Side-chain substitutions in a minibinder against a Burkholderia FecR domain protein

The target is a FecR protein domain-containing protein from Burkholderia sp. WAC0059.

Target sequence: MRLGPACARAAALLAGMLVCAASASGAPGAGGPVGTFAYVHGAVSVQPSGGAKHPVALGAPVDDGDTVETGPGAEAVLALADHERIYLKPGTLYRLDDYHFSADHPADSHSATTLLQGGLRVISGLIGHQGNPDAFALKTQRATIGIRGTEWWVRDDPVPAAGGASDAGAAAGDDSTSHESIGVARGEIHVSTPTWQQDIPAGSGTILSGRPGAFELLPASEIPAVTPSAAAAAACE

Starting binder sequence: MDELEREADELYKEYVELDKYVSPEDAKRLYELFSIFFFRDPTEEEKREILREIKRLLEKARKRRAAQ

Here is the predicted structure of the unmutated complex.
Amino acid sequence: MRLGPACARAAALLAGMLVCAASASGAPGAGGPVGTFAYVHGAVSVQPSGGAKHPVALGAPVDDGDTVETGPGAEAVLALADHERIYLKPGTLYRLDDYHFSADHPADSHSATTLLQGGLRVISGLIGHQGNPDAFALKTQRATIGIRGTEWWVRDDPVPAAGGASDAGAAAGDDSTSHESIGVARGEIHVSTPTWQQDIPAGSGTILSGRPGAFELLPASEIPAVTPSAAAAAACE
Amino acid sequence: MDELEREADELYKEYVELDKYVSPEDAKRLYELFSIFFFRDPTEEEKREILREIKRLLEKARKRRAAQ
């Protein structure tokens, strides 16, 4: 069942809002795209599951199973069918592993996605308001993140310095030398790692490394930020 | 504000629980109302009006469940 003109338009029309999915579709999740690009700057591309990578522009559809890539200096905002807004910073790879939103049957809705590299700033959609912690999961190399009505960000930072004082004897896997930063602007997130699980409230965050360590709650002001350009931020509303 | 937002979250959780008992027409209206409440920055008065209509629609669903 390939994208038909009525399905794409019905998805946008059903939403009835400036969110592309809200303005074009009928019942979301009935076989149309799961979202659209609400903002694109620079080289942005999509690779469908099992398909070839192709460039995208403003308004392009995104489907379940797609991997989104932003090149150097590029940025994008996705608007998903449930009103989730996802800002992708430059150098990001983000995959929609299994996304389904049903406006008619919200109990059937879920979002499973993966940040492969780079960083995101996320404003939760309706799936994030379900109160079911299994309805939303974003995976990174270091954690699984669930949400409750949030605005939050995550970013992977490369090794702090090539010539720094980092342990040069560490394995070449580089997990011990990179950092992942997570911060919460509004609401609350739940972070699960192999060794701990913690809730992080608004105004706080944490930094994950490859080394085993205890959870440390930090003020959000101490967490490296993901800050969209003014134009990209306008697309998040 | 925080209290109205907490109430909206609770109503959305209830909507998910009442899923089977909401007509397709009411489901479309609930989607619109929650979308406005959460994503269109309504005034405090508008928030209260939206929550009243949400409660009315969910009460219809509760009555359908009770009649089953």

All structures and effects described here are computed predictions, and none has been measured in an experiment.

The first mutant changes binder phenylalanine 38 to threonine, and it is predicted to bind far more weakly than the starting design, which serves as the template. Phe38, in the binder's second helix, packs against target Leu126 and His129. With threonine there is no reliable binding pose, probably because the short, polar side chain cannot cover the same surface.

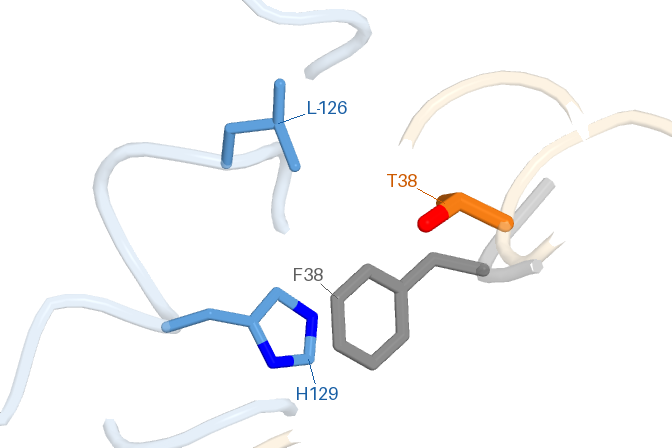
Phenylalanine 38 to threonine, overlaid on the template's pose near Leu126 and His129, with the old side chain gray, the new one orange and target residues blue. These views use one predicted model apiece and draw its polar contacts as dashes; only those that persist from model to model count as bonds in the text.

Changing phenylalanine 34 to alanine and phenylalanine 39 to tyrosine gives a mutant that ranks far lower. In the template, Phe34 only grazes target Leu126, while Phe39 rests against target His83, Gly125 and Leu126. The mutant cannot be docked with confidence. The added hydroxyl may fit poorly, or the loss of the ring at 34 may unsettle the binder.

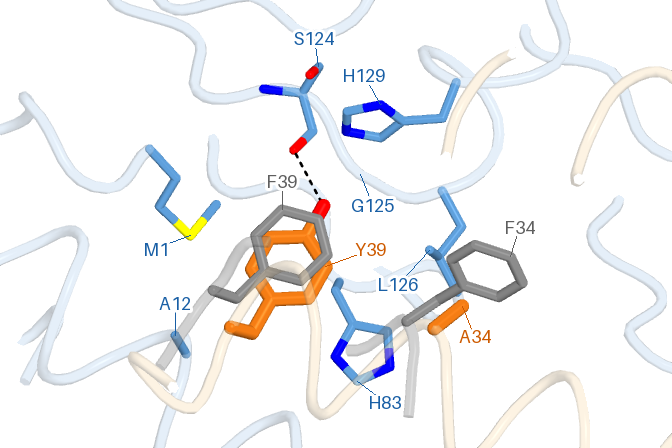
Phenylalanine 39 to tyrosine and phenylalanine 34 to alanine, with target residues including His83, Gly125 and Leu126.

With tyrosine 12 to tryptophan and phenylalanine 34 to isoleucine, predicted affinity falls steeply. Tyr12, in the binder's first helix, lies against target Leu126, His129 and Gln130, and the bulkier tryptophan loses His129. Ile34 does pack against Leu126, but the binder shifts, its Phe38 leaves that leucine, and its Asp19 loses a hydrogen bond to target His105 and contact with Ala107. One new contact seems poor compensation for this disruption.

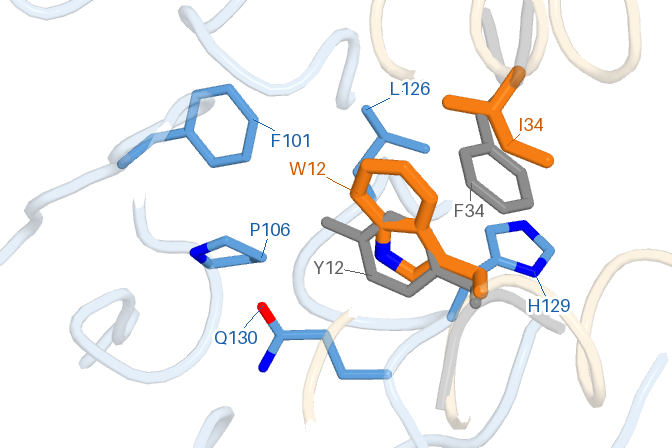
Tyrosine 12 to tryptophan and phenylalanine 34 to isoleucine, near target Leu126, His129 and Gln130.

The calculation strongly disfavors aspartate 19 to leucine combined with phenylalanine 34 to tryptophan. Leucine cannot make the aspartate's hydrogen bond to target His105, and it settles against Asp104 and Pro106 instead. Trp34 finds no lasting contact. In the shifted pose, binder Tyr15 loses its hydrogen bond to the target's Ala103 backbone and its packing on Pro106, and binder Val16 parts from target Gln130.

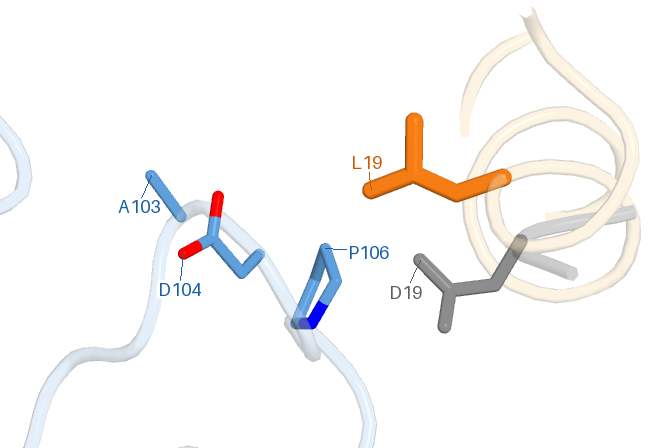
Aspartate 19 to leucine near target Ala103, Asp104 and Pro106, with the old binder overlaid on the new pose.

Tyrosine 12 to lysine, made alone, ranks far worse. The ring's contacts with target Leu126, His129 and Gln130 give way to an uncertain pose. A flexible, charged chain is probably a poor substitute for a broad ring on this patch.

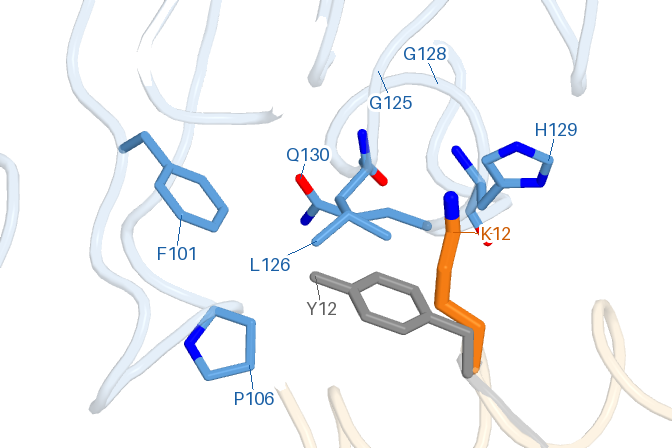
Tyrosine 12 to lysine, overlaid on the template's pose near target Leu126, His129 and Gln130.

The next mutant combines aspartate 2 to serine, tyrosine 15 to tryptophan and alanine 27 to arginine. It is predicted to bind much more weakly. Position 2 stays clear of the target, and Trp15 keeps the contact with target Pro106 but not the hydrogen bond to Ala103. Arg27, in the second helix, packs against target Asp104 and bonds to its backbone, where alanine hardly reached. Meanwhile, binder Val16, Asp19 and Tyr31 lose packing with target Gln130, Ala107 and His83, respectively, which may outweigh that gain.

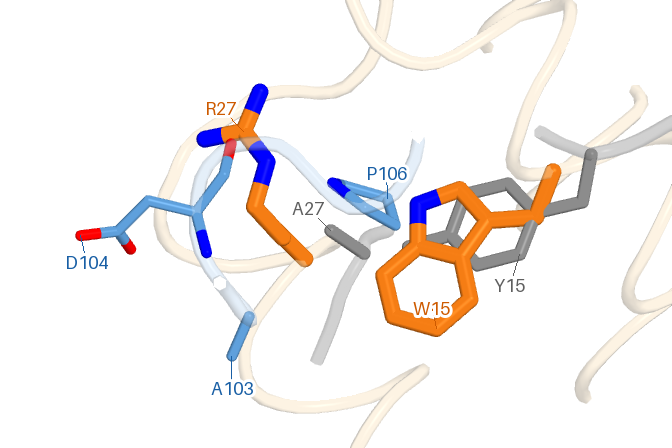
Tyrosine 15 to tryptophan and alanine 27 to arginine, beside target Ala103, Asp104 and Pro106.

Alanine 27 to arginine, serine 35 to glutamate and lysine 47 to glutamine together rank higher. Arg27 again reaches target Asp104 and hydrogen-bonds to its backbone, and its positive charge plausibly suits this acidic neighbor. Glu35 packs against target His83 without the serine's hydrogen bond, while position 47, in the third helix, is away from the interface. The pose shifts, costing binder Tyr15 its bond to target Ala103 and Tyr31 its packing on His83. No single substitution can be credited, and all three enter the new template.

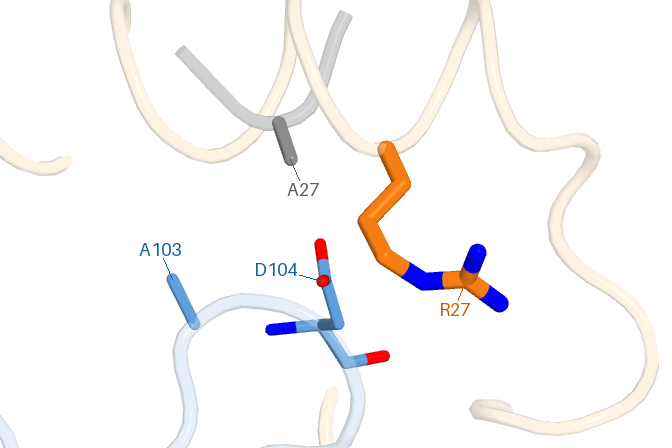
Alanine 27 to arginine, beside target Ala103 and Asp104.

On this template, tyrosine 12 to leucine lowers predicted affinity. Leucine still touches target His129 and Gln130 but loses Leu126. As the binder moves, its Glu5 forms a salt bridge with target Arg186 and its Arg27 meets His105, yet these gains apparently fall short. Hydrophobic character alone does not seem to replace the tyrosine's shape.

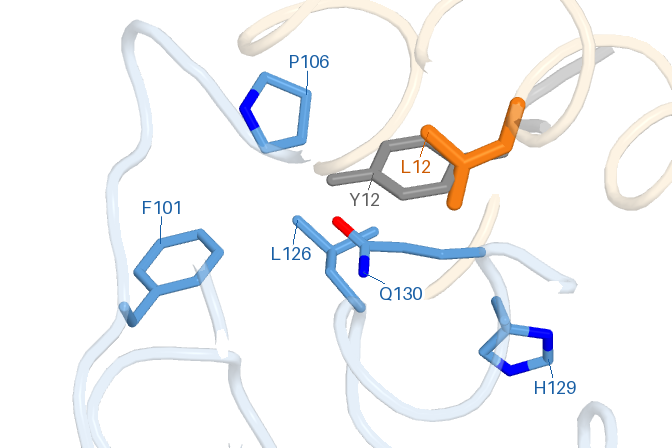
Tyrosine 12 to leucine, near target Leu126, His129 and Gln130.

A mutant carrying tyrosine 15 to tryptophan and arginine 56 to glutamate is predicted to bind more tightly. Trp15 packs against target Pro106, as tyrosine did, and position 56 has no stable target contact before or after. A shift in pose brings binder Tyr12 onto Pro106 and Arg27 onto target His105, which may explain the gain. Tryptophan 15 appeared earlier in a much lower-ranking mutant, so the accompanying residues evidently matter. Both substitutions are carried forward.

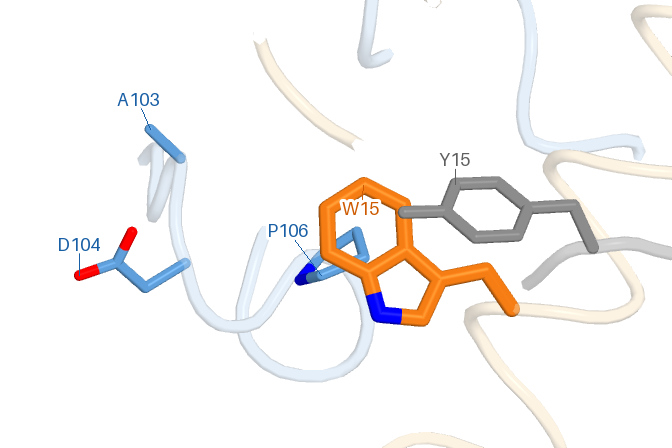
Tyrosine 15 to tryptophan, beside target Ala103, Asp104 and Pro106.

Lysine 28 to asparagine, phenylalanine 34 to glutamate and phenylalanine 39 to alanine are heavily disfavored as a set, and no dependable pose emerges. Lys28 and Phe34 only brushed target Asp104 and Leu126, whereas Phe39 covered His83, Gly125 and Leu126. Removing that ring is a likely cause, although a new charge at 34 could also contribute.

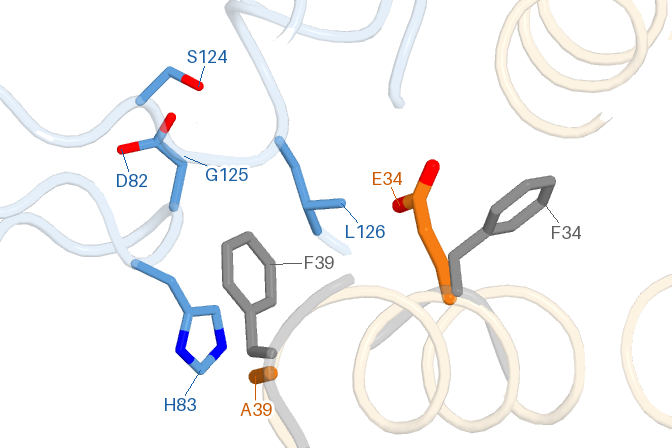
Phenylalanine 39 to alanine and phenylalanine 34 to glutamate, overlaid on the template's pose near target His83, Gly125 and Leu126.

Predicted affinity falls with tryptophan 15 to phenylalanine plus arginine 27 to lysine. Phe15 stays against target Pro106, and Lys27 bonds to the Asp104 backbone but loses His105. The binder shifts and gains contacts, including hydrogen bonds from its Tyr31 to the target's Ala103 backbone and from its Glu35 to His83. However, binder Tyr12 leaves Pro106 and Asp19 lets go of His105 entirely. Extra hydrogen bonds do not guarantee a better design when established contacts are traded away.

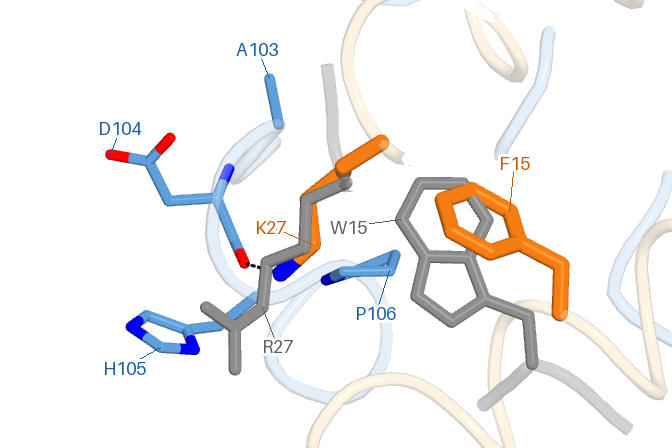
Arginine 27 to lysine and tryptophan 15 to phenylalanine, with target Ala103, Asp104, His105 and Pro106.

Tryptophan 15 to arginine, on its own, ranks better. Arginine keeps the packing against target Pro106 and adds a hydrogen bond to the backbone of Asp104, although binder Tyr12 loses touch with Pro106. A long chain ending in a charged hydrogen-bond donor appears to serve both the proline and the acidic loop around it. This mutant becomes the template.

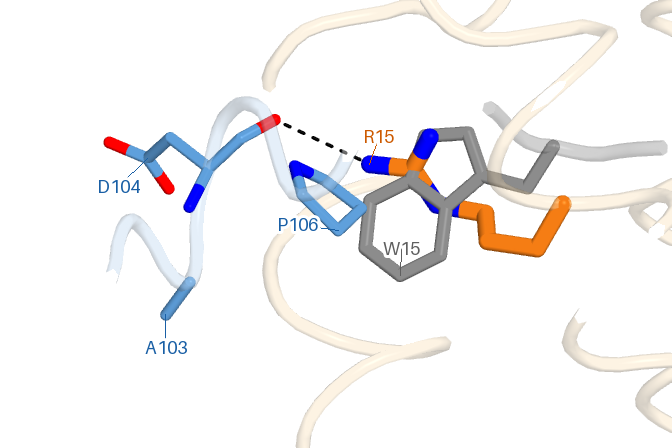
Tryptophan 15 to arginine, beside target Ala103, Asp104 and Pro106.

The combination of glutamate 10 to aspartate, lysine 13 to tyrosine and glutamate 35 to tyrosine ranks much lower. Position 10 remains off the interface, Tyr13 loses the lysine's marginal contact with target His129 and Gln130, and Tyr35 packs against His83 as glutamate did. The pose moves, but these contacts do not explain so large a drop.

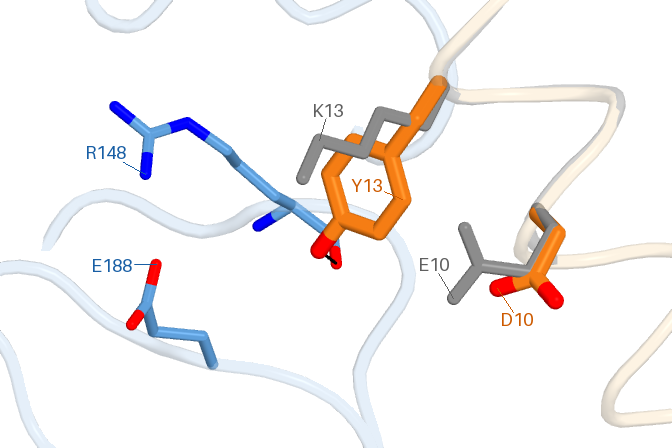
Lysine 13 to tyrosine and glutamate 10 to aspartate, with target Arg148 and Glu188 and the old binder overlaid on the new pose.

Returning arginine 27 to alanine leaves predicted affinity about unchanged, and the template keeps its arginine. Alanine still touches target Asp104 but no longer reaches His105. The long side chain therefore seems dispensable here, perhaps because binder Arg15 now engages the same loop.

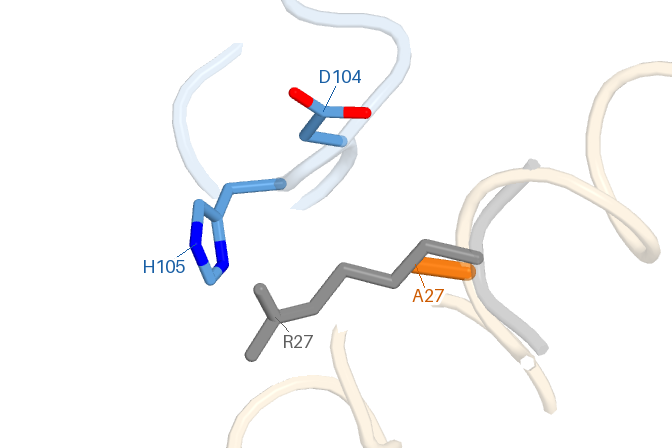
Arginine 27 to alanine, beside target Asp104 and His105.

Pairing tyrosine 12 to lysine with phenylalanine 39 to leucine makes predicted binding far weaker, with no convincing pose. Both lost rings packed against target Leu126 and its surroundings. Lysine 12 alone had a similar effect on the starting design, so this result says little about leucine 39.

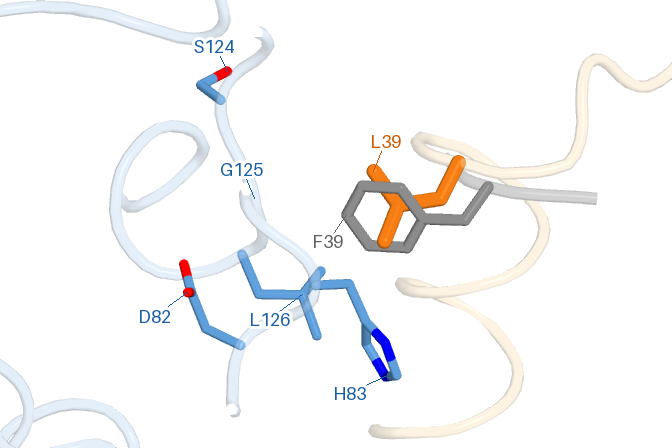
Phenylalanine 39 to leucine, near target His83, Gly125 and Leu126.

The calculation disfavors glutamate 35 to aspartate together with phenylalanine 38 to methionine. Asp35 hydrogen-bonds to target His83, but binder Tyr31 loses its own bond to that histidine. Met38 keeps target His129 and loses Leu126. One hydrogen bond thus replaces another while hydrophobic packing shrinks, which may account for the decline.

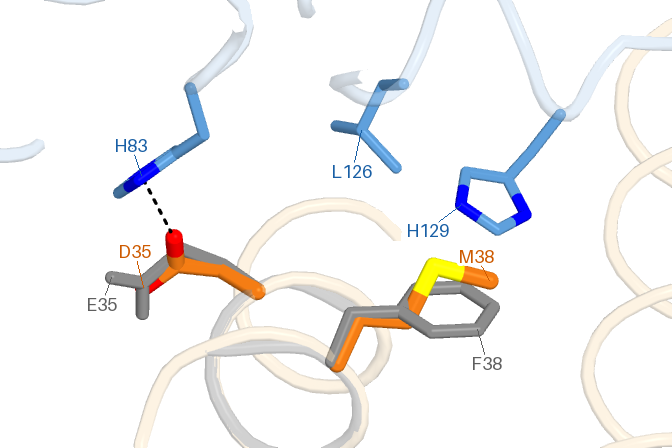
Phenylalanine 38 to methionine and glutamate 35 to aspartate, near target His83, Leu126 and His129, with the old binder overlaid on the new pose.

With tyrosine 31 to aspartate, predicted affinity drops sharply. Tyr31, in the second helix, hydrogen-bonds to target His83 and packs against Phe101, Ala103 and Leu126. Aspartate only skims the last two, and probably leaves a gap while placing a charge beside a nonpolar surface. A salt bridge between binder Glu5 and target Arg186 reappears, again without rescuing the mutant.

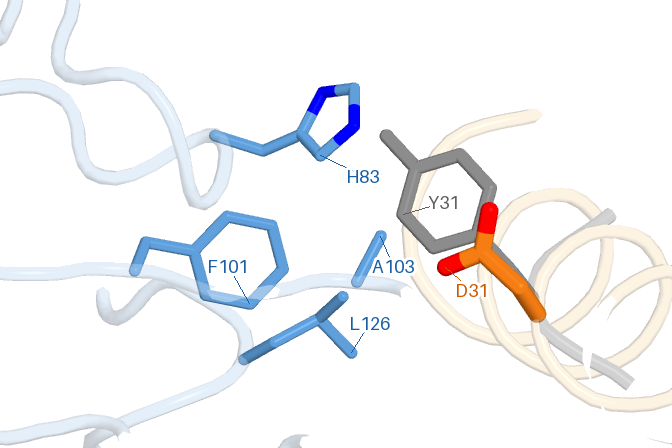
Tyrosine 31 to aspartate, with target His83, Phe101, Ala103 and Leu126.

The best design overall is the template established by tryptophan 15 to arginine. It differs from the start by Arg15, Arg27, Glu35, Gln47 and Glu56, ranks far higher, and has a confidently predicted interface.

Final binder sequence: MDELEREADELYKERVELDKYVSPEDRKRLYELFEIFFFRDPTEEEQREILREIKELLEKARKRRAAQ

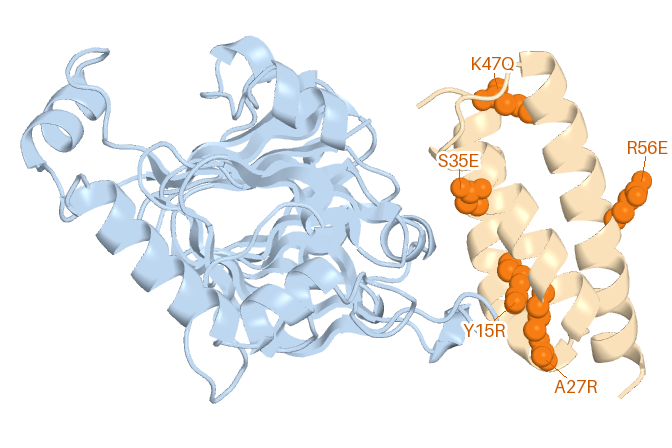
The final complex, with the target pale blue, the binder pale orange and the side chains that differ from the start as orange spheres.

The predictions favor a binder that surrounds target Leu126 with aromatic rings: Tyr12, Tyr31, Phe38 and Phe39. These also cover the target's His83, Phe101, Ala103, Gly125, His129 and Gln130, and Tyr31 adds a hydrogen bond to His83. The evidence is most direct at binder positions 12, 31 and 38, where single substitutions to smaller or charged side chains are disfavored. Phe39 and the lightly engaged Phe34 were changed only in combinations, all of which rank far lower, so keeping both is the cautious choice.

Along the target's Asp104 to Ala107 stretch, the calculation favors arginine at binder position 15, where it can both pack against Pro106 and bond to the backbone. The best design also retains binder Val16 against Pro106, Ala107 and Gln130, and Asp9 and Asp19 as hydrogen-bond partners for target His129 and His105. Position 27 accepts arginine or alanine, while the individual roles of Glu35, Gln47 and Glu56 remain unresolved. Above all, the predictions argue against giving up aromatic packing around Leu126, even in exchange for a new hydrogen bond or a salt bridge elsewhere.